Editing a minibinder against a Bacteroidota peptidyl-prolyl cis-trans isomerase

The binder covers an aromatic pocket on this isomerase, the loops beside it, and stretches of helix from earlier in the target's chain. It is a 63-residue minibinder with two helices and a short tail that lies in the pocket.

Target: MKNSILSLLSLLLATTLLAQTSPAKKVTPAANKSTPAATKMAAPAAPRTTAPAAVALKTDIDSVSYALGISLASYYKAQGVSQLNTLLLSRAVSDLLQGKPTVLDNAASSTILNNYMTRLQSEKSKFNKQEGELFLAENKKRPEVKTTASGLQYEVLVQGAGEQPTAVDTVTCHYRGTFLDGKGFDNSYDRGQPISFPLNGVIRGWTEGLQLMKTGSKYRFYIPYSLGYGESDYMSIPGGSMLIFEVELIDIKRKK

Starting binder: EEDLTSKELRELYNFSKRRLQQLEIKYFSGEELTDEEYEEIDELQEILEEAYKIAKKRGFPSA

In silico complex, binder last:
Amino acid sequence: MKNSILSLLSLLLATTLLAQTSPAKKVTPAANKSTPAATKMAAPAAPRTTAPAAVALKTDIDSVSYALGISLASYYKAQGVSQLNTLLLSRAVSDLLQGKPTVLDNAASSTILNNYMTRLQSEKSKFNKQEGELFLAENKKRPEVKTTASGLQYEVLVQGAGEQPTAVDTVTCHYRGTFLDGKGFDNSYDRGQPISFPLNGVIRGWTEGLQLMKTGSKYRFYIPYSLGYGESDYMSIPGGSMLIFEVELIDIKRKK
Amino acid sequence: EEDLTSKELRELYNFSKRRLQQLEIKYFSGEELTDEEYEEIDELQEILEEAYKIAKKRGFPSA
């Protein structure tokens, strides 16, 4: 049994897999200062200048304390925490290190943190859902946009003349997926070749939407979160996100 | 290699991520983990890494 959790505690290792968001943004200190010598030198010309500041790291304990704060904040920021009461945080650290009674024990602290993380994900998802719902309500007013009974919206960019797929077929597509802000999350064109999908093994918006297309068509789909990845975060897709896909249907392979 | 559907892959990923977070908070809050819980962390990290590789390979519409 190896101590993987201790590896996770080292700042970089702990956040790599969990966050999937590159906390490796570096808590590795490195060279904030291109000046290598963490010190500007104590040589005779070494007015080592103590910067006047809101933060002065004079001792090793000062530097260690600040680094621990960076590590803690980096971990929780990657989990979506944006606010903490730093006075209470400091008090809890002080109480525990000095052997004083703490207001919360370890088990109560774990419970509170787990519950808070759950609420945070819910609130983020709720915001994304509302943003997408507002967009879809306006988007369907556009004359070129059609809305299906499921709430899927689409517009025809290029009308093809070929066959339509069924849910059991495999489709070959070029596509580009973006969020509302225009940020891309997947793009077959950058991969250099189209991708084939069994149409019954994709998100619901694709299963329904591509059956509306004839081979040779290019559609833009506006996919509500319920026809996409739902309320939970999934890899690079935030929970509650609607998705915009431009899809070019190139070929159909009939199953069987 | 696994022939998981998009739904199954998503459910596996989400469960594993949530469970890993719970175990990490338990550890960081000073509770002791059992040997089985340490093994579970290792397994969950492998599951998450493999699921991500599958999703990237398939393309997100089928992930």
């Amino acid at each position: 049994m190896k101590n993987s959790i201790l590896s996770l505690l080292s700042l970089l290792l702990a956040t790599t897999l969990l966050a999937q968001t590159s906390p490796a943004k570096k808590v590795t200190p490195a060279a904030n200062k291109s000046t290598p010598a963490a010190t500007k030198m104590a040589a005779p010309a070494a007015p080592r200048t103590t910067a006047p500041a809101a933060v002065a790291l004079k001792t090793d304990i000062d530097s260690v304390s600040y680094a621990l704060g960076i590590s803690l904040a980096s971990y929780y920021k990657a989990q979506g925490v944006s606010q903490l009461n730093t006075l209470l945080l400091s008090r809890a650290v002080s109480d525990l290190l000095q052997g004083k009674p703490t207001v919360l024990d370890n088990a109560a602290s774990s419970t509170i943190l787990n519950n808070y993380m759950t609420r945070l994900q819910s609130e983020k998802s709720k915001f994304n859902k509302q943003e997408g719902e507002l967009f879809l309500a306006e988007n369907k007013k556009r004359p070129e946009v059609k809305t299906t009974a499921s709430g899927l919206q689409y517009e025809v960019l290029v009308q093809g003349a070929g066959e339509q797929p069924t849910a059991v077929d495999t489709v070959t597509c070029h596509y580009r997926g973006t969020f509302l802000d225009g940020k891309g999350f997947d793009n077959s064109y950058d991969r250099g070749q189209p991708i084939s999908f069994p149409l019954n093994g994709v998100i619901r918006g694709w299963t329904e939407g591509l059956q509306l297309m004839k081979t040779g068509s290019k559609y833009r789909f506006y996919i509500p979160y319920s026809l996409g990845y739902g309320e939970s975060d999934y890899m690079s897709i935030p929970g509650g996100s609607m998705l915009i896909f431009e899809v070019e249907l190139i070929d159909i392979k009939r199953k069987k | 290699e696994e022939d998981l559907t998009s739904k199954e892959l998503r459910e596996l990923y989400n469960f594993s991520k949530r469970r890993l977070q719970q175990l990490e908070i338990k550890y960081f809050s000073g509770e002791e983990l059992t040997d089985e819980e340490y093994e579970e962390i290792d397994e969950l990290q492998e599951i998450l890494e493999e699921a991500y590789k599958i999703a990237k390979k398939r393309g997100f519409p089928s992930a």

All structures and changes in binding here come from a model that rates predicted interfaces, and none is measured. Each step edits the binder and is compared with the running best.

Step 1 is R10I, in the first helix, where the arginine rests against target Y234. The predicted effect is positive, and the edit is kept. The binder shifts, I10 touches target Y229 as well as Y234, and binder S6 gains a backbone hydrogen bond to target G201. A compact hydrophobic side chain probably suits these two rings better than a long, charged one.

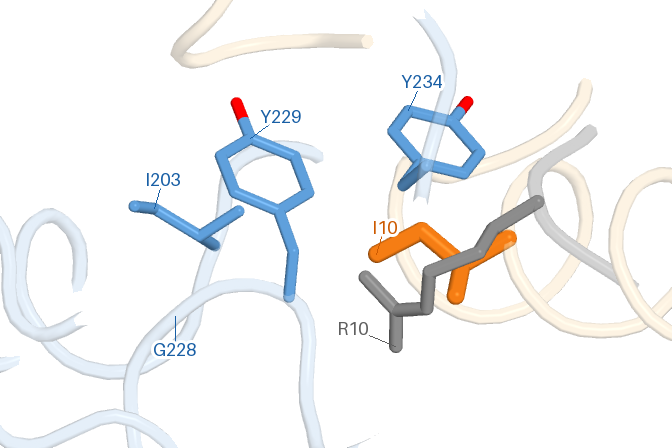
R10I beside target Y229 and Y234, with the old side chain gray, the new one orange and target residues blue. Only one of the repeated predictions is pictured each time, with dashes for its possible hydrogen bonds; the text follows the consensus of the predictions, so the two can differ.

Step 2 is E24S/I25V. E24 lies against target L8, and I25 against target S110, L113 and N114. The pair scores level with the running best and is dropped. S24 only grazes the target's leucines, while V25 keeps all three partners, so a smaller branched hydrophobe seems adequate there.

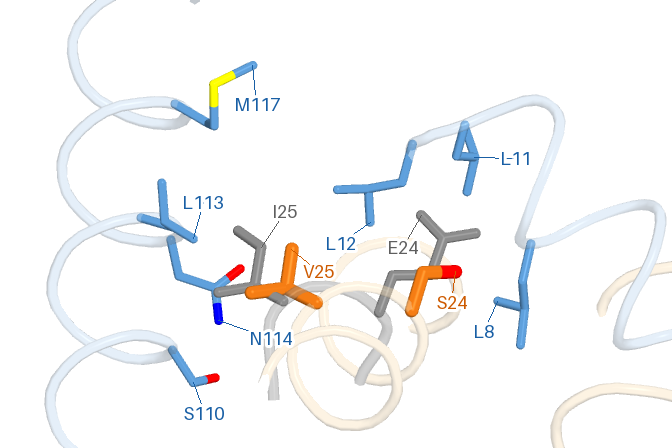
E24S/I25V with target L8, L11, L12, S110, L113 and N114.

Step 3 tries Y13W/N14R. Y13 sits on target Y234 and M235, and N14 just brushes target S232 through Y234. This scores above the running best, and both edits carry forward. In a shifted pose, W13 extends to target D233 and R14 hydrogen-bonds to the backbone of target Y229, S232 and D233. Binder A63 takes over from S6 at target G201. The broader ring and arginine's long-reaching donors could both help.

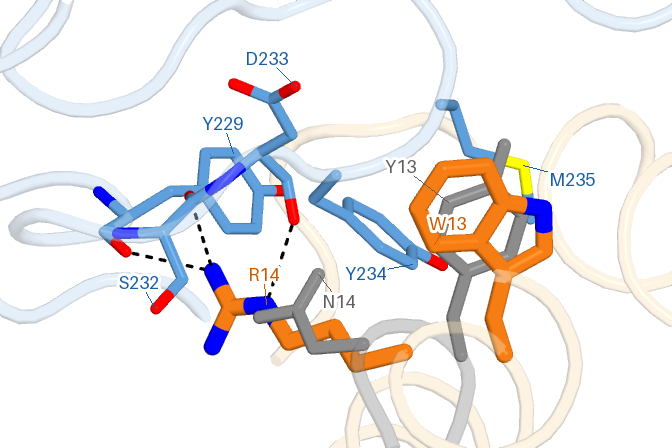
Y13W/N14R against target Y229, S232, D233, Y234 and M235.

Step 4 is Y27E/S29V. Y27 has no consistent contact in the current pose, while S29 touches target S109 and hydrogen-bonds to the backbone of target S110. The predicted effect is neutral, so neither edit stays. E27 finds no partner, and V29 gives up the hydrogen bond but adds packing on target N106. The edits may be harmless or may cancel.

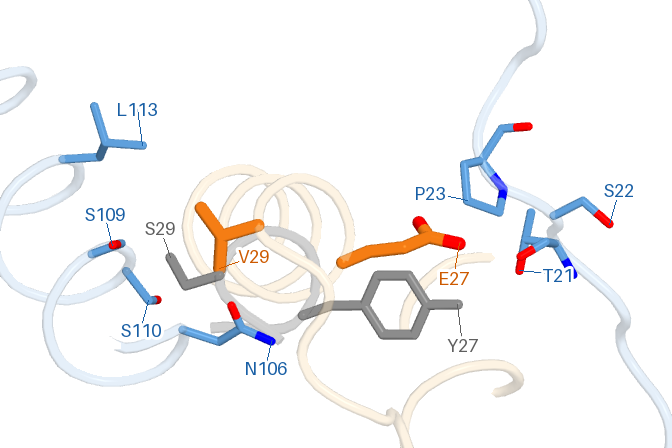
Y27E/S29V with target N106, S109, S110 and L113.

Step 5 combines I25T/F60P. I25 meets the target helix around L113. F60, in the tail, contacts target D186, M235 and I237, and its backbone hydrogen-bonds to target D186 and Y229. The variant scores far below the running best, and the model cannot place it reliably. Threonine makes a hydrophobic contact more polar, while proline removes an aromatic ring and a backbone NH, so either could be responsible.

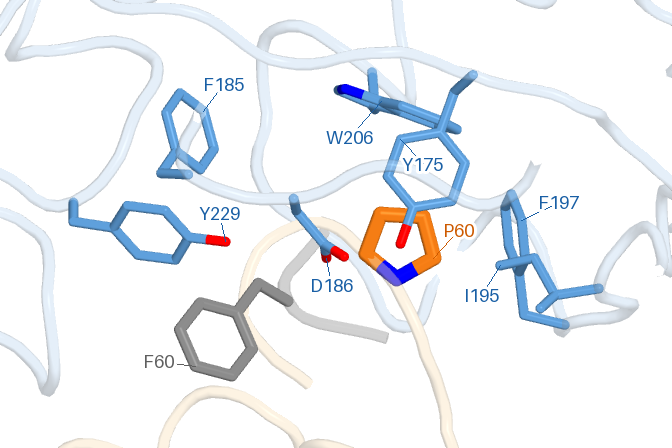
F60P among target Y175, F185, D186, F197 and Y229.

Step 6 makes Y27E alone, replacing the tyrosine that has no regular partner. The predicted effect is strongly negative. E27 also lacks a partner, and the binder moves so that its F28 meets target L72 and Y76. The contacts do not explain the loss, but comparison with step 4 suggests S29V compensated there.

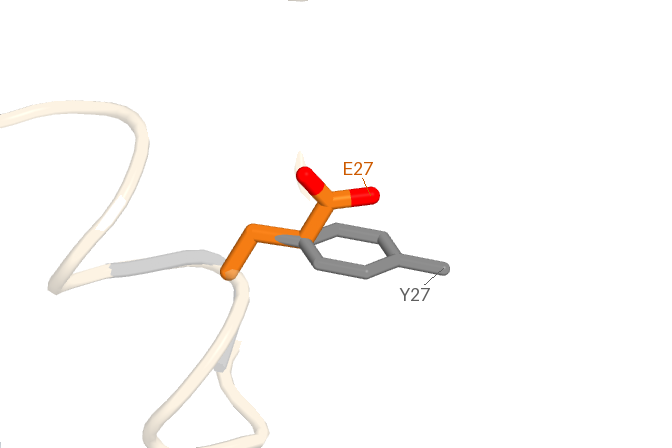
Y27E, with the old binder overlaid on the new pose and no target residue near enough to draw.

Step 7 is S62A, at a tail residue whose backbone hydrogen-bonds to target Y229. It scores about even and is not retained. A62 settles on target F197, and binder A63 trades target G201 for Y234. The serine hydroxyl appears dispensable.

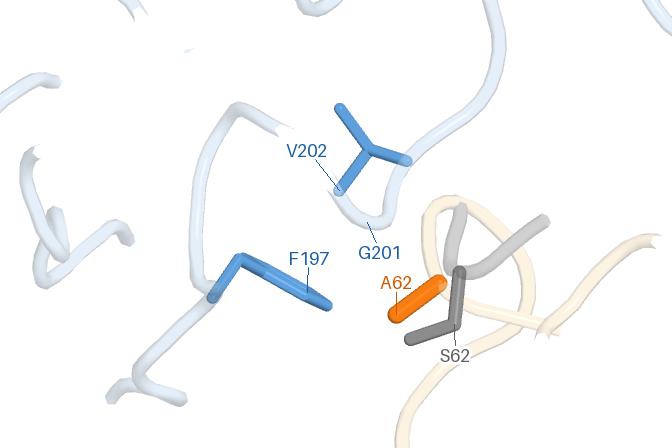
S62A near target F197, G201 and V202.

Step 8 is K57L/R58F, at the end of the second helix. K57 skims target R191, and R58 skims target I195 and F197. The result falls far below the running best. Neither replacement packs firmly, and the tail loses its bonds from S62 to target Y229 and from A63 to target G201. The pair may unsettle the tail while burying little new surface.

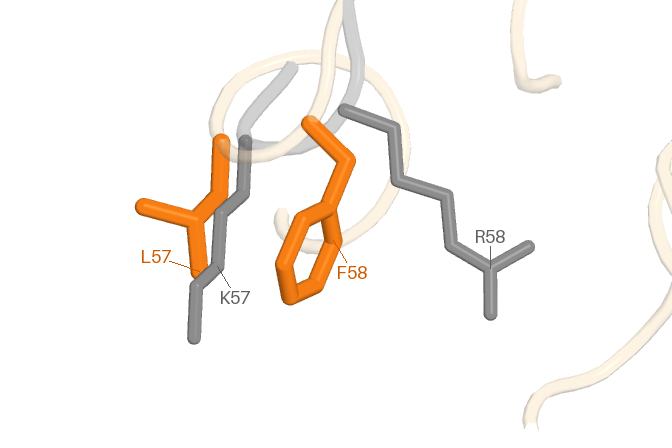
K57L/R58F, with the old binder overlaid on the new pose and no target residue within drawing range.

Step 9 tries I25H, changing the isoleucine that rests on target S110, L113 and N114. The predicted effect is large and negative, and no dependable pose emerges. A flat, polar ring probably fits poorly where isoleucine and valine both sit.

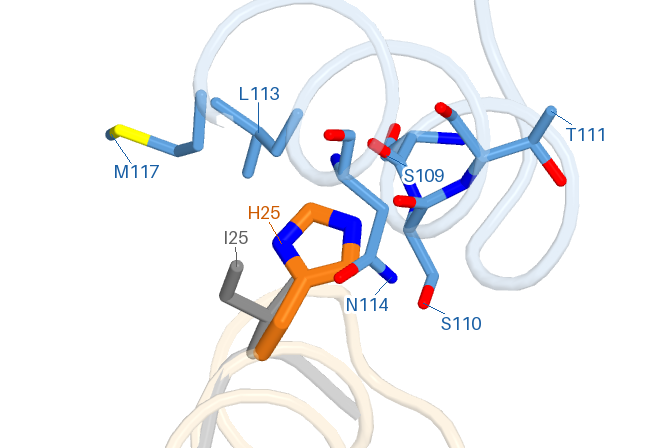
I25H overlaid on the earlier pose, beside target S110, L113, N114 and M117.

Step 10 is R58L/P61Y. R58 has only glancing contacts, whereas P61 nestles among target Y175, F197, W206 and F245 and makes a backbone hydrogen bond with target I203. This scores far below the running best, with the binder's placement left uncertain. Tyrosine may be too large for a pocket that holds proline, though R58L could contribute.

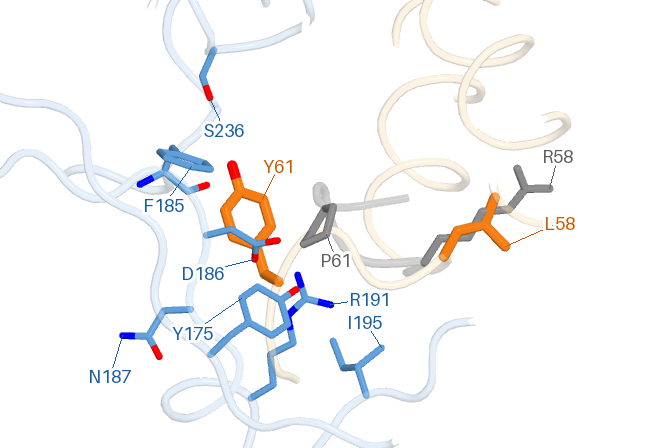
R58L/P61Y overlaid on the earlier pose, with target Y175, F185, D186, R191 and I195.

Step 11 is E32L/A63Q. E32, between the helices, has no lasting target contact. A63 touches target V202 and I203 and bonds to target G201 backbone to backbone. The predicted effect is negative. The pose shifts, but Q63 keeps the same partners and L32 gains none, leaving the cause unclear.

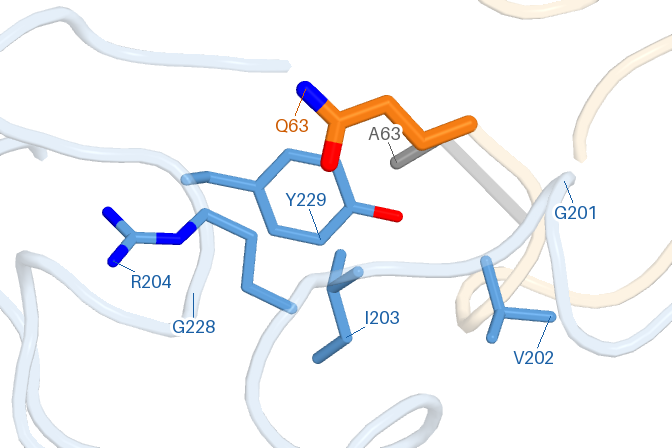
A63Q beside target G201, V202 and I203.

Step 12 is K17M/E32R. K17 grazes target L18, and E32 has no regular partner. The score holds about steady, and the running best stands. Neither new residue engages the target consistently, which probably explains why even a charge reversal matters so little.

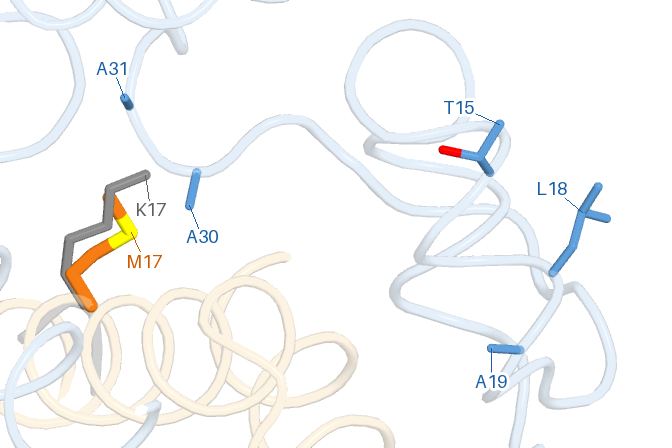
K17M near target T15, L18 and A19.

Step 13 makes I25T alone, again at the contact with target S110, L113 and N114. It scores far below the running best and yields no trustworthy pose, so this edit could by itself account for step 5. Threonine is shaped much like the valine tolerated in step 2, which points to its hydroxyl as the likely problem.

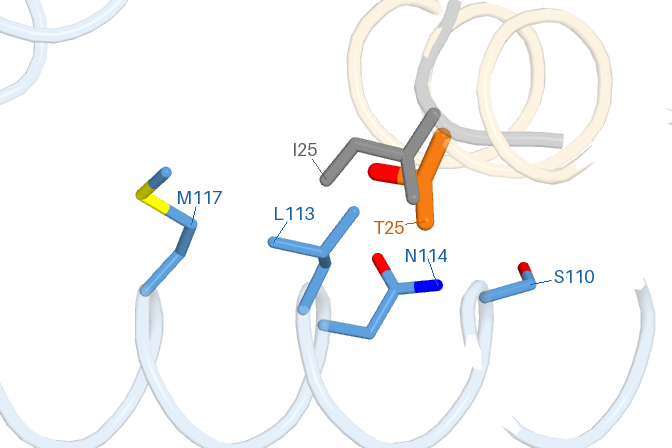
I25T overlaid on the earlier pose, facing target S110, L113, N114 and M117.

Step 14 is A55V/A63W. A55 lightly touches target Y234 and M235, and A63 sits along target G201 through I203. The predicted effect is sharply negative. V55 packs more fully and W63 reaches target Y229, but the pose moves and binder S62 loses its bond to that tyrosine. Extra bulk at either site may crowd the tail.

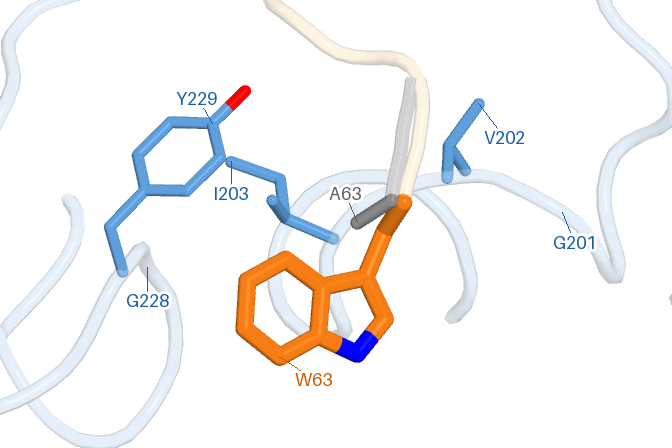
A63W against target G201, V202, I203 and Y229.

Step 15 is R14H, replacing the arginine bonded to the backbone of target Y229, S232 and D233. The score drops far below the running best. H14 keeps only the D233 bond, and the tail loses its S62 and A63 hydrogen bonds as the binder shifts. Histidine probably lacks the reach and donors to span this loop.

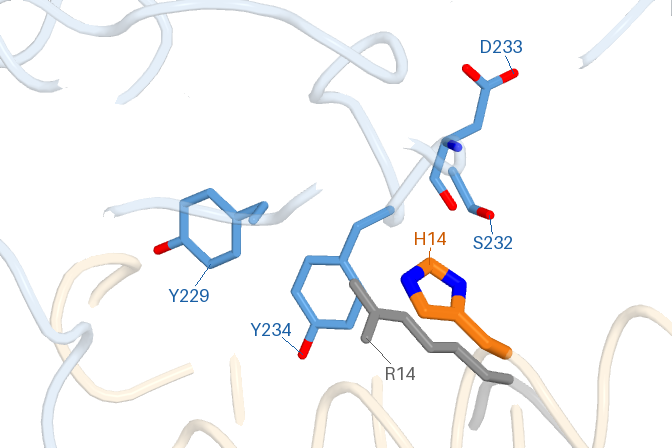
R14H with target Y229, S232, D233 and Y234.

Step 16 pairs S29V/Y52H. S29 contacts target S109 and S110, and Y52, in the second helix, lies on target M235. This scores above the running best, and both edits are kept. V29 packs on target N106, S109 and S110, and its backbone hydrogen-bonds to N106. H52 stays on M235, and binder Y27 gains contact with target L9. Steps 4 and 6 hint that valine's packing helps, but Y52H may share the credit.

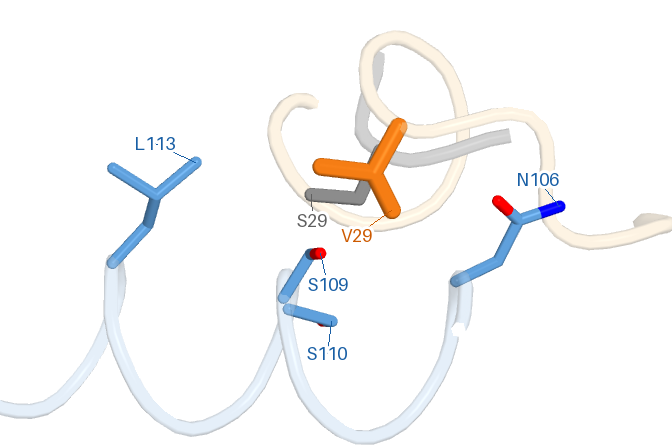
S29V against target N106, S109, S110 and L113.

Step 17 is I10L/P61W. I10 rests on target Y229 and Y234, and P61 fills the aromatic pocket. The predicted effect is strongly negative. L10 keeps both partners, but W61 loses the pocket contacts and merely brushes target D186, I203 and Y229. As in step 10, a large ring replacing proline is the likelier cause, though it is not tested alone.

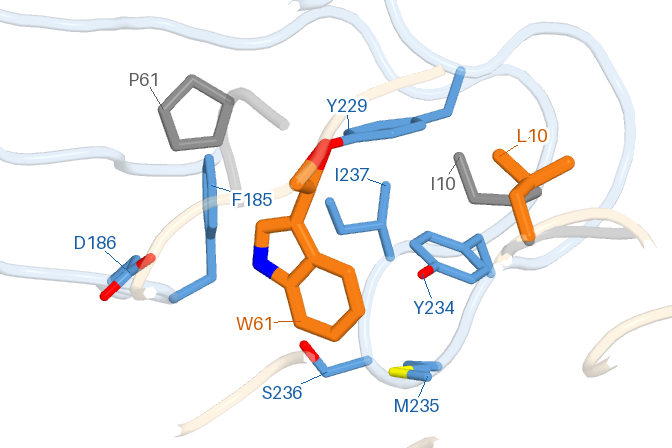
I10L/P61W with target F185, D186, Y229, Y234 and M235.

The best design overall comes from step 16 and carries R10I/Y13W/N14R/S29V/Y52H. It scores far above the start, and its interface is predicted with confidence.

Final binder: EEDLTSKELIELWRFSKRRLQQLEIKYFVGEELTDEEYEEIDELQEILEEAHKIAKKRGFPSA

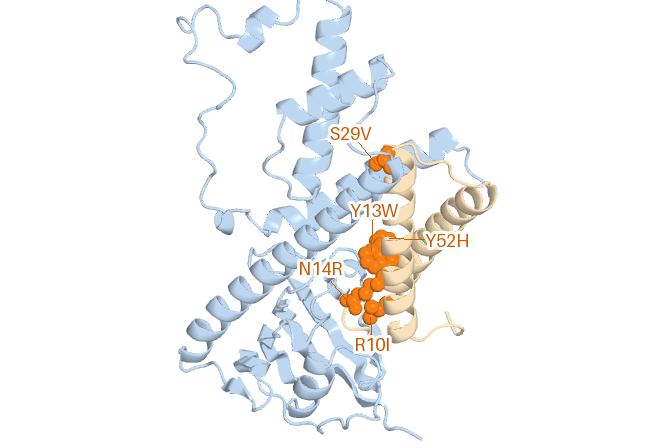
The final complex, with the target pale blue, the binder pale orange and the changed side chains as orange spheres.

Along the target loop from Y229 to M235, the predictions favor a binder with a compact hydrophobe at 10, a broad aromatic at 13 and arginine at 14 to bond with the backbone. On the target helix from N106 to N114, they favor isoleucine or valine at binder position 25, and probably valine at 29. At the aromatic pocket, they favor keeping the binder's F60 and P61, followed by small residues, although the evidence for 60, 61 and 63 comes only from paired edits.

The predictions argue against polar residues at binder position 25, histidine at 14, large rings at 61 and, despite the tyrosine's sparse contacts, Y27E on its own. Added hydrophobic bulk around the tail also fares poorly, even when it makes new contacts.